# Side-chain swaps in a minibinder against an SMI1/KNR4 family protein

The target was an SMI1/KNR4 family (SUKH-1) protein from the Chryseobacterium group, possibly a single domain of it, and the binder was a 64-residue helical miniprotein. All structures and outcomes described here were computed, and none was measured.

Target sequence: MNIKEKLKQKSLQLKERNLFAKGASESEIENFETTLNIKLPLVLKAFYLLNNGGCFANNLFKTEELQNPEDLGSIIWNSNYFLSLEEIIEAYNFDGSFTLIDYQEQEKYTGKRLIPIMHTRGQENLVWDATEEHSTKILDAFHEFNADEWKVLYPSFEDLLETYIEEDGDFETIA

Starting binder: MFRRAQREAFFAYVRNNVELMREQGASPEEIREFVEEKAEALRDLGLDDIAEEFEEEFRDVLEA

Predicted starting complex, target first:
């Protein structure tokens, strides 16, 4: 079973906890790539065509909280949340709700291409290191380190997504 | 403040529960009442513009 089918199956299994947004349109993908002057690798493009961000809600939250619009901010903040394409652009520009790091300064310092893609339940970011054209490796962007010190947490986006699915979105990073 | 992420998460929650209710054999009336209740929850928070967007997305359910 491929990763796309595994995500769909898990999404059906976790229906009440499933907070993934609708997929991005092709034009939203094109706008993202143009705005950041970047090309999405096929696996990331496929993911965003299915889901323009979102999460499985942290298993700490129950139906009472999930059904209540007032609790969703807290739920998202405490979940392993994939940023939407628009939220990635905001975070990359040191703006919006999910930015912890000046990524453009880190790029100048390291010469890397650094794209935030996840807000973790520990309130840090996971970053796609896009320096090499076909790479989807994922860095643990710990805010107290510079980007040359960030560990490769997953060798690819597929590995991140596989772990995400296996753990029902409830995985922990560095604690 | 009701951010885009919160709006999308709420719409996703409702969308997925409507599908769950269909799979469990809920009647069109039961599903409509659930969605109407969620639209009212948005209005109780003063989010009338978002409630209108919500009702547009679920028009097929609400008009069934």

The binder's first helix lay across the target. At one end, its Arg3 and Arg4 made polar contacts around target Ser97, Ser84 and Glu86. In the middle, binder Gln6, Ala9, Phe10 and Ala12 covered a patch formed by target Leu19, Pro69, Leu72 and Gly73. Farther along, binder Asn16 and Glu23 reached target Asn18 and Lys15. The second helix leaned on target Gln67, Pro69 and Glu70.

Each candidate carried several swaps and was compared with the template, the best design up to that point.

## Q6V + A12D

The complex with the binder bearing Q6V + A12D was predicted to be far looser than the starting one. Binder Gln6 had rested on target Leu72 and Gly73, and Ala12 on target Leu19. The candidate could not be placed reliably, although a carboxylate forced against leucine was a plausible liability.

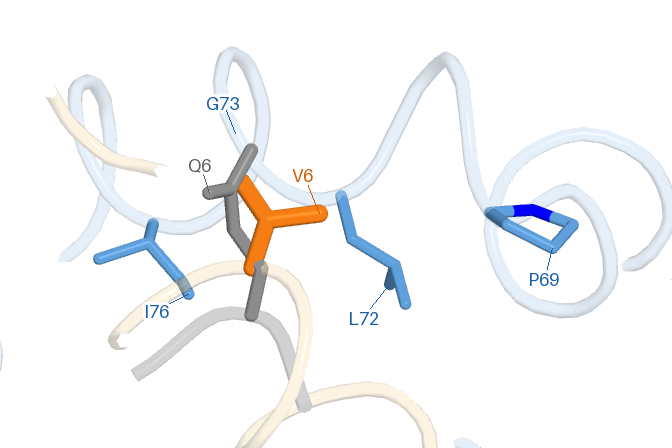
Q6V near target Pro69, Leu72, Gly73 and Ile76, with the old side chain gray, the new one orange and target residues blue. Here and below, any dashes link polar atoms that lie close in one sampled model; only those that persist from model to model count as bonds in the text.

## R4N + K38W

When R4N + K38W was introduced, predicted binding weakened greatly. Binder Arg4 had bonded to target Ser84 and Glu86, and Lys38 to target Gln67. No dependable pose emerged. Asparagine lacks arginine's reach and charge, and tryptophan is much bulkier than lysine, so either could have been responsible.

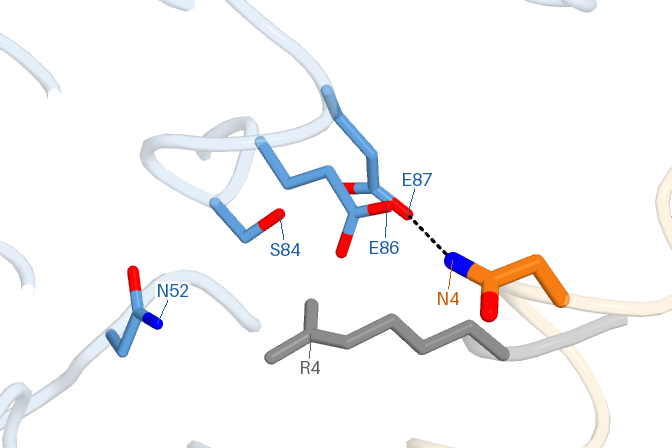
R4N beside target Asn52, Ser84, Glu86 and Glu87.

## E8F + K38Y

Per the model, binding after E8F + K38Y moved sharply downward. Binder Glu8 had only grazed target Ala21. The binding mode became uncertain, as it had with the previous aromatic replacement of Lys38, suggesting, without proving, that a ring suited the space beside target Gln67 poorly.

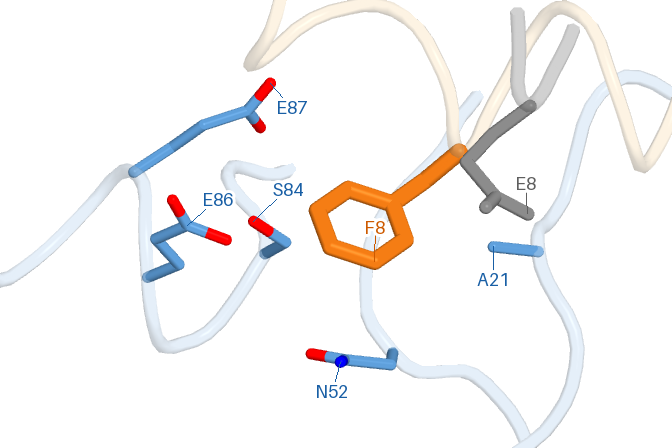
E8F with target Ala21, Asn52, Ser84, Glu86 and Glu87.

## R4Y + N17Q

In the R4Y + N17Q variant, predicted recognition of the target improved. Binder Tyr4 gave up arginine's salt bridge to target Glu86, but lay against target Ser84 and Glu87 and hydrogen-bonded to the backbone of Asn52. Gln17, like the asparagine before it, only brushed target Glu16. Elsewhere, binder Ala5 reached target Ile76, while Asn16 and Glu19 engaged target Lys15.

Tyrosine's combination of a broad ring and a hydroxyl seemed the likelier cause, though neither swap was tested alone. This candidate became the template.

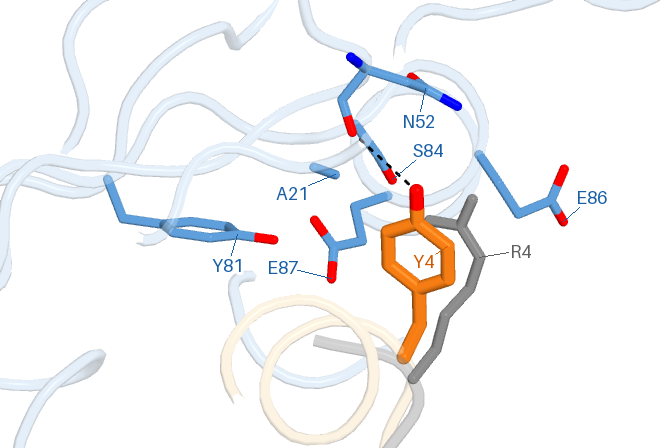
R4Y among target Ala21, Asn52, Tyr81, Ser84, Glu86 and Glu87.

## Y4F + R15H + N16Y

Introducing Y4F + R15H + N16Y gave much looser predicted binding, with no trustworthy pose. Phenylalanine lacked the hydroxyl available for bonding to target Asn52. The other swaps replaced binder Arg15, which had lain against target Lys22, and Asn16, which had bonded to the backbone of target Asn18. Their effects could not be separated.

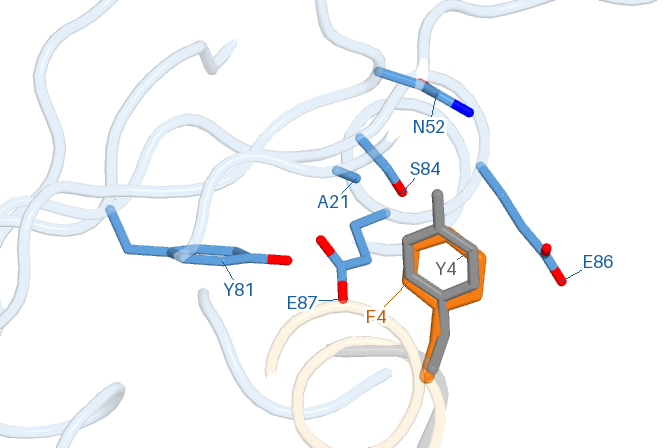
Y4F near target Asn52, Ser84, Glu86 and Glu87.

## N16D + L20D + L45R

The N16D + L20D + L45R combination worsened predicted binding severely and left the binder's placement unresolved. Aspartate at binder position 16 could not donate a side-chain hydrogen bond to the backbone of target Asn18. Asp20 risked repulsion from target Glu16, and Arg45 replaced a leucine that had covered target Pro69 and Glu70.

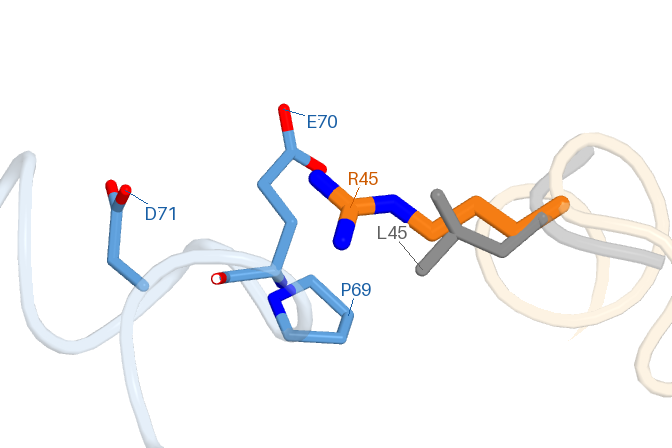
L45R, laid onto the earlier design's pose, beside target Pro69, Glu70 and Asp71.

## Y4K + F10L + N16A

With Y4K + F10L + N16A, the modelled complex was far looser than the template's. No reliable arrangement was found. The binder had lost the rings that met target Ser84 and Glu87 (Tyr4) and Pro69 and Leu72 (Phe10), along with the Asn16 amide, so the cause may have been cumulative.

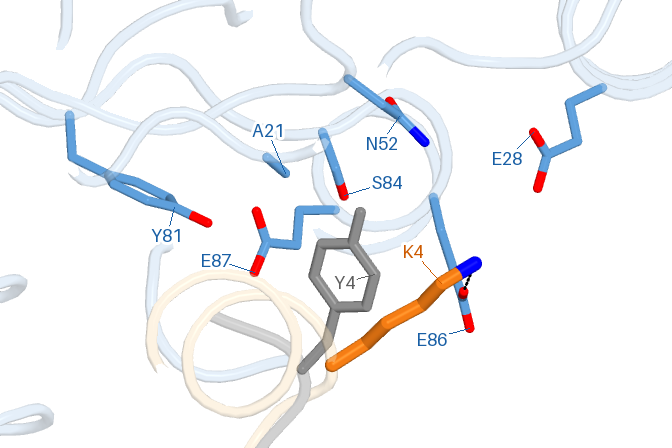
Y4K near target Asn52, Tyr81, Ser84, Glu86 and Glu87.

## Q6V + F10Y

When Q6V + F10Y was introduced into the template, predicted binding weakened. Binder Val6 kept contact with target Leu72 but not Gly73, while Tyr10 covered target Pro69 and Leu72 as phenylalanine had. Binder Phe2 left target Pro69, and Tyr4 lost its bond to target Asn52. The pair apparently gave up contacts without adding any.

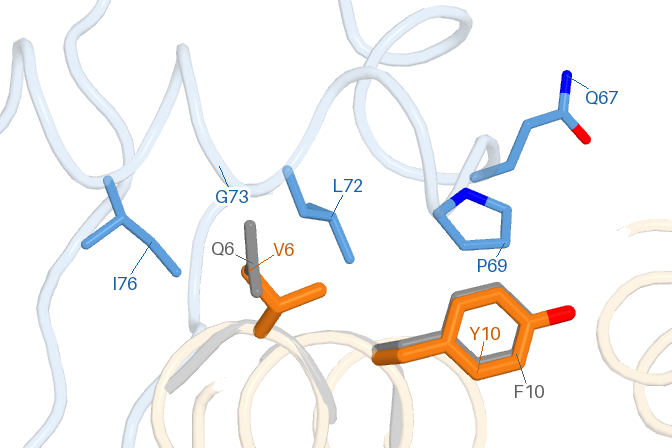
Q6V + F10Y against target Gln67, Pro69, Leu72, Gly73 and Ile76.

## A41F + L45I

Computed binding after A41F + L45I fell steeply. Binder Phe41 still touched target Pro69, but Ile45 lost that residue and only skimmed Glu70. Binder Ala9 gained target Ile76, whereas the Lys38 bond to target Gln67 and the Glu19 salt bridge to target Lys15 disappeared. Added bulk and altered branching may have unseated the second helix.

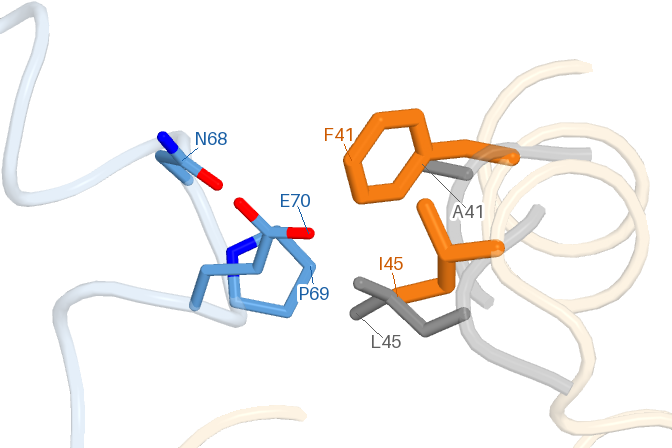
A41F + L45I beside target Asn68, Pro69 and Glu70.

## Q6V + N16R + L45P

In the Q6V + N16R + L45P variant, modelled recognition was much poorer than in the template. Binder Val6 retained only target Leu72, Arg16 kept the bond to target Asn18 but left Lys15, and Pro45 touched only target Glu70. The pose shifted, moving binder Phe2 from target Pro69 to Gly73, Trp77 and Ser97, while Arg3 and Ala12 lost their partners. Proline may also have distorted the second helix.

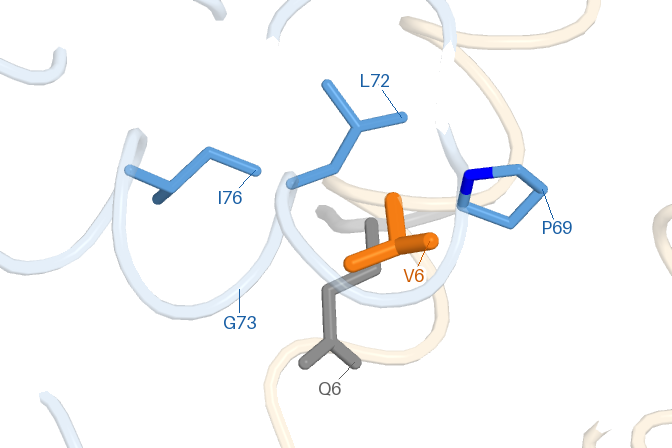
Q6V beside target Pro69, Leu72, Gly73 and Ile76.

## R3F + F10L + L42I

Introducing R3F + F10L + L42I led to far looser predicted binding. Binder Leu10 still met target Pro69 and Leu72, but Phe3 lost arginine's bond to target Ser97 and Ile42 withdrew from Pro69. Binder Tyr4 traded target Asn52 and Ser84 for a bond to Glu86, and Phe2 also left Pro69. Despite new contacts from binder Gln6 and Ala9, thinner coverage of that proline was a plausible cost.

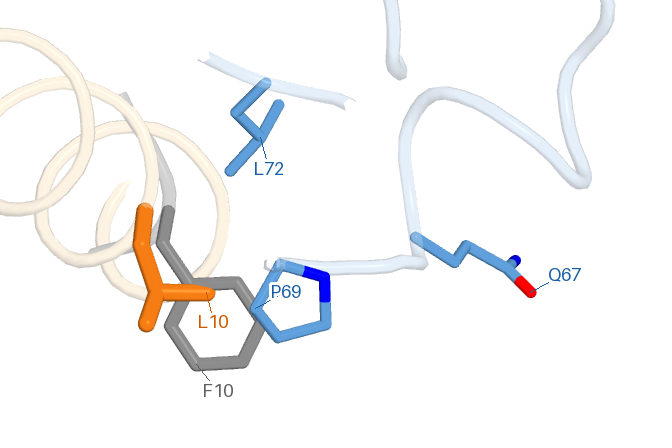
F10L near target Gln67, Pro69 and Leu72.

## Q6V + F10Y + Q17H

The Q6V + F10Y + Q17H combination improved predicted binding. Binder Val6 and Tyr10 made the same contacts as before, but His17 now lay against target Glu16 and hydrogen-bonded to it, where glutamine had hardly reached. Binder Phe2 moved from target Pro69 to Gly73, Trp77 and Ser97, while the Arg3 bond to target Ser97 and the Glu19 salt bridge to target Lys15 were lost.

Because Q6V + F10Y alone had weakened predicted binding to the same target from the same template, Q17H made the difference in this background, probably by offering the carboxylate a well-placed donor. All three swaps entered the new template.

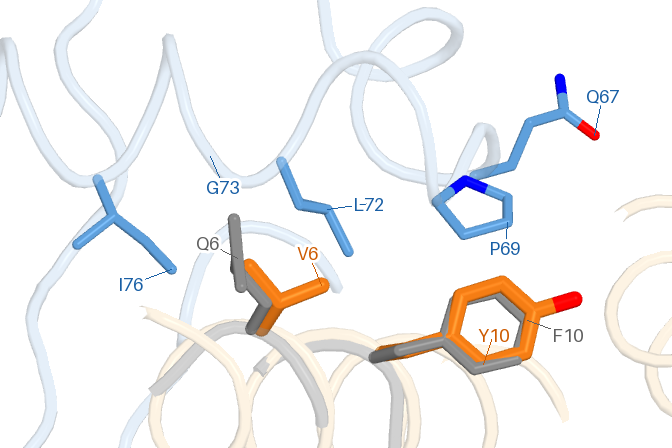
Q6V + F10Y with target Gln67, Pro69, Leu72, Gly73 and Ile76.

## A5L + A9V + Y10S

The complex bearing A5L + A9V + Y10S was expected to be far looser, and no credible pose was obtained. Binder Ala5 had fitted against target Ile76 and Tyr81, and Ala9 against Leu19 and Leu72. Enlarging them may have crowded the interface, while serine removed the ring covering target Pro69 and Leu72.

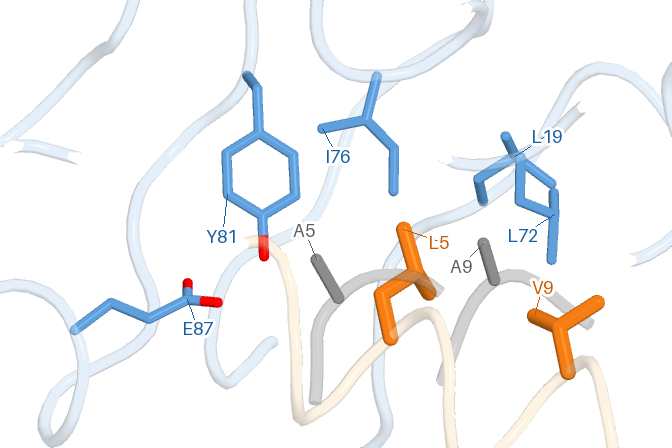
A5L + A9V among target Leu19, Leu72, Ile76, Tyr81 and Glu87.

## Q24K + D60E

When Q24K + D60E was introduced, predicted binding was essentially unchanged. Neither binder position touched the target consistently before or after, which probably explained the indifference. Binder Tyr13 gained a hydrogen bond to target Glu16, but the template was retained.

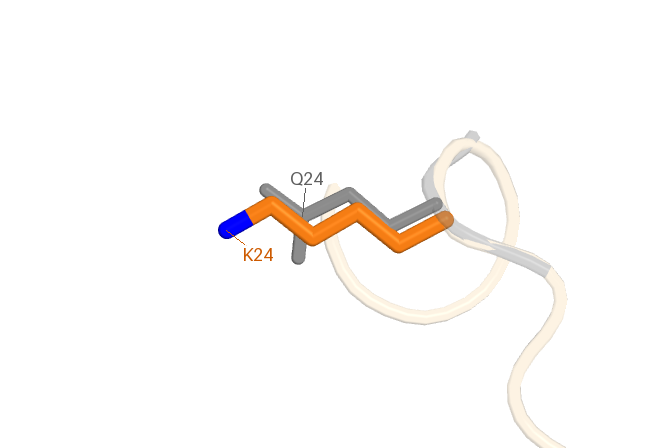
Q24K, with no target residue close enough to be drawn.

## E8P + L20I

Per the model, binding after E8P + L20I declined. Binder Pro8 loosened the contact that glutamate had made with target Ala21, while Ile20 kept target Lys15 and added Glu16. Binder Tyr4 and Ala5 gained contacts, but Phe2 returned to target Pro69 from Gly73, Trp77 and Ser97. Proline may have disturbed the start of the first helix.

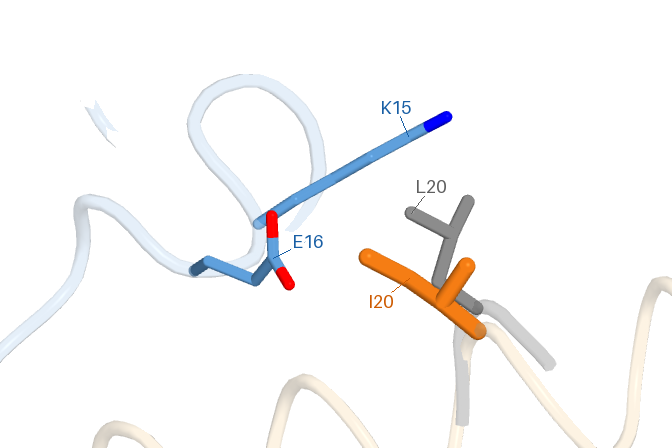
L20I beside target Lys15 and Glu16.

## A9R + R15I + E57L

In the A9R + R15I + E57L variant, predicted recognition was far poorer, with no convincing placement. Arginine probably fitted badly where binder Ala9 had met target Leu19 and Leu72. The other swaps removed both binder Arg15, which had rested on target Lys22, and Glu57, which had formed a salt bridge with it.

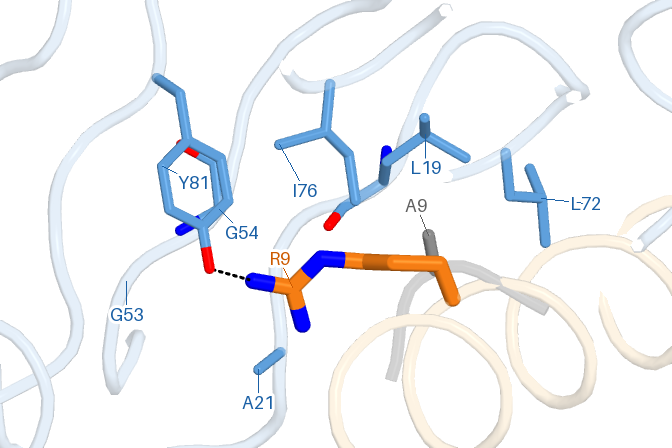
A9R among target Leu19, Ala21, Leu72, Ile76 and Tyr81.

## M1Y + A12G + Y13Q

Introducing M1Y + A12G + Y13Q produced much looser modelled binding. Binder Tyr1 lost the backbone bond to target Ser97, and Gly12 no longer reached target Leu19. Gln13 touched Leu19 and bonded to the backbones of target Glu16 and Leu66, replacing tyrosine's packing against Glu16, Leu66 and Gln67. Binder Ala9, Arg15 and Asn16 also shed contacts, suggesting that the new bonds did not repay the lost packing.

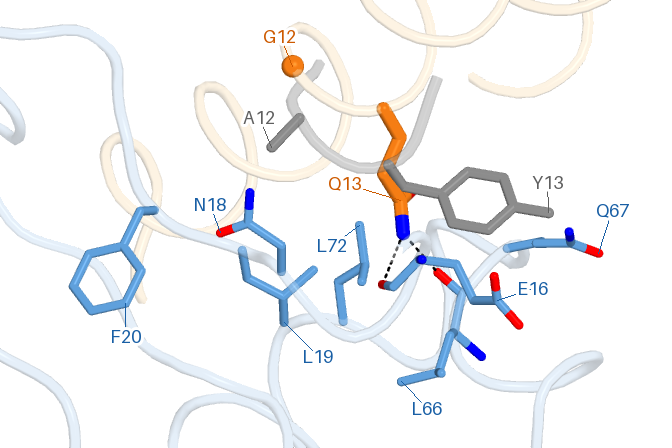
A12G + Y13Q near target Glu16, Leu19, Leu66, Gln67 and Leu72.

## The final design and the target's preferences

The best design was the Q6V + F10Y + Q17H candidate, which differed from the start by R4Y + Q6V + F10Y + N17H. It was predicted to bind far better than the starting binder, with a confidently modelled interface.

Final binder: MFRYAVREAYFAYVRNHVELMREQGASPEEIREFVEEKAEALRDLGLDDIAEEFEEEFRDVLEA

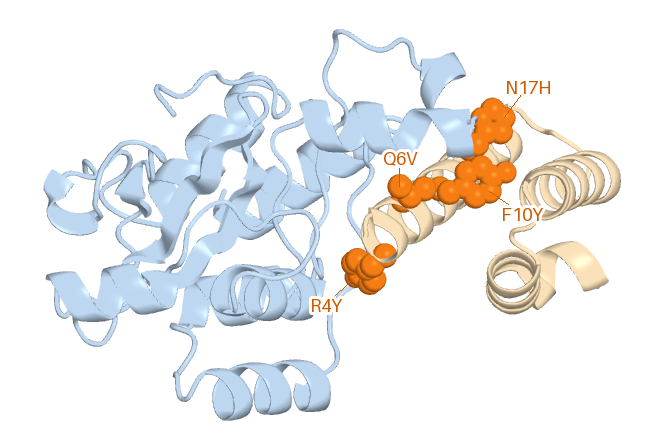
The final complex, with the target pale blue, the binder pale orange and side chains that differ from the start as orange spheres.

The predictions favored a first helix with small alanines at binder positions 5, 9 and 12, facing target Leu19, Leu72, Ile76 and Tyr81, and aromatic rings at 2, 10 and 13. Around this core they favored Tyr4 reaching the backbone of target Asn52, Asn16 bonding to the backbones of target Lys15 and Asn18, and, best supported, His17 beside target Glu16. Val6 and Tyr10 were carried along without evidence of a benefit of their own.

Beyond that helix, the predictions favored keeping binder Leu42 and Leu45 on target Pro69, Lys38 at target Gln67 and Glu57 at target Lys22. They disfavored bulk or charge at the small core positions, rings at 38, isoleucine at 42 or 45, and proline within the contacting helices, although each of these was seen only alongside other swaps.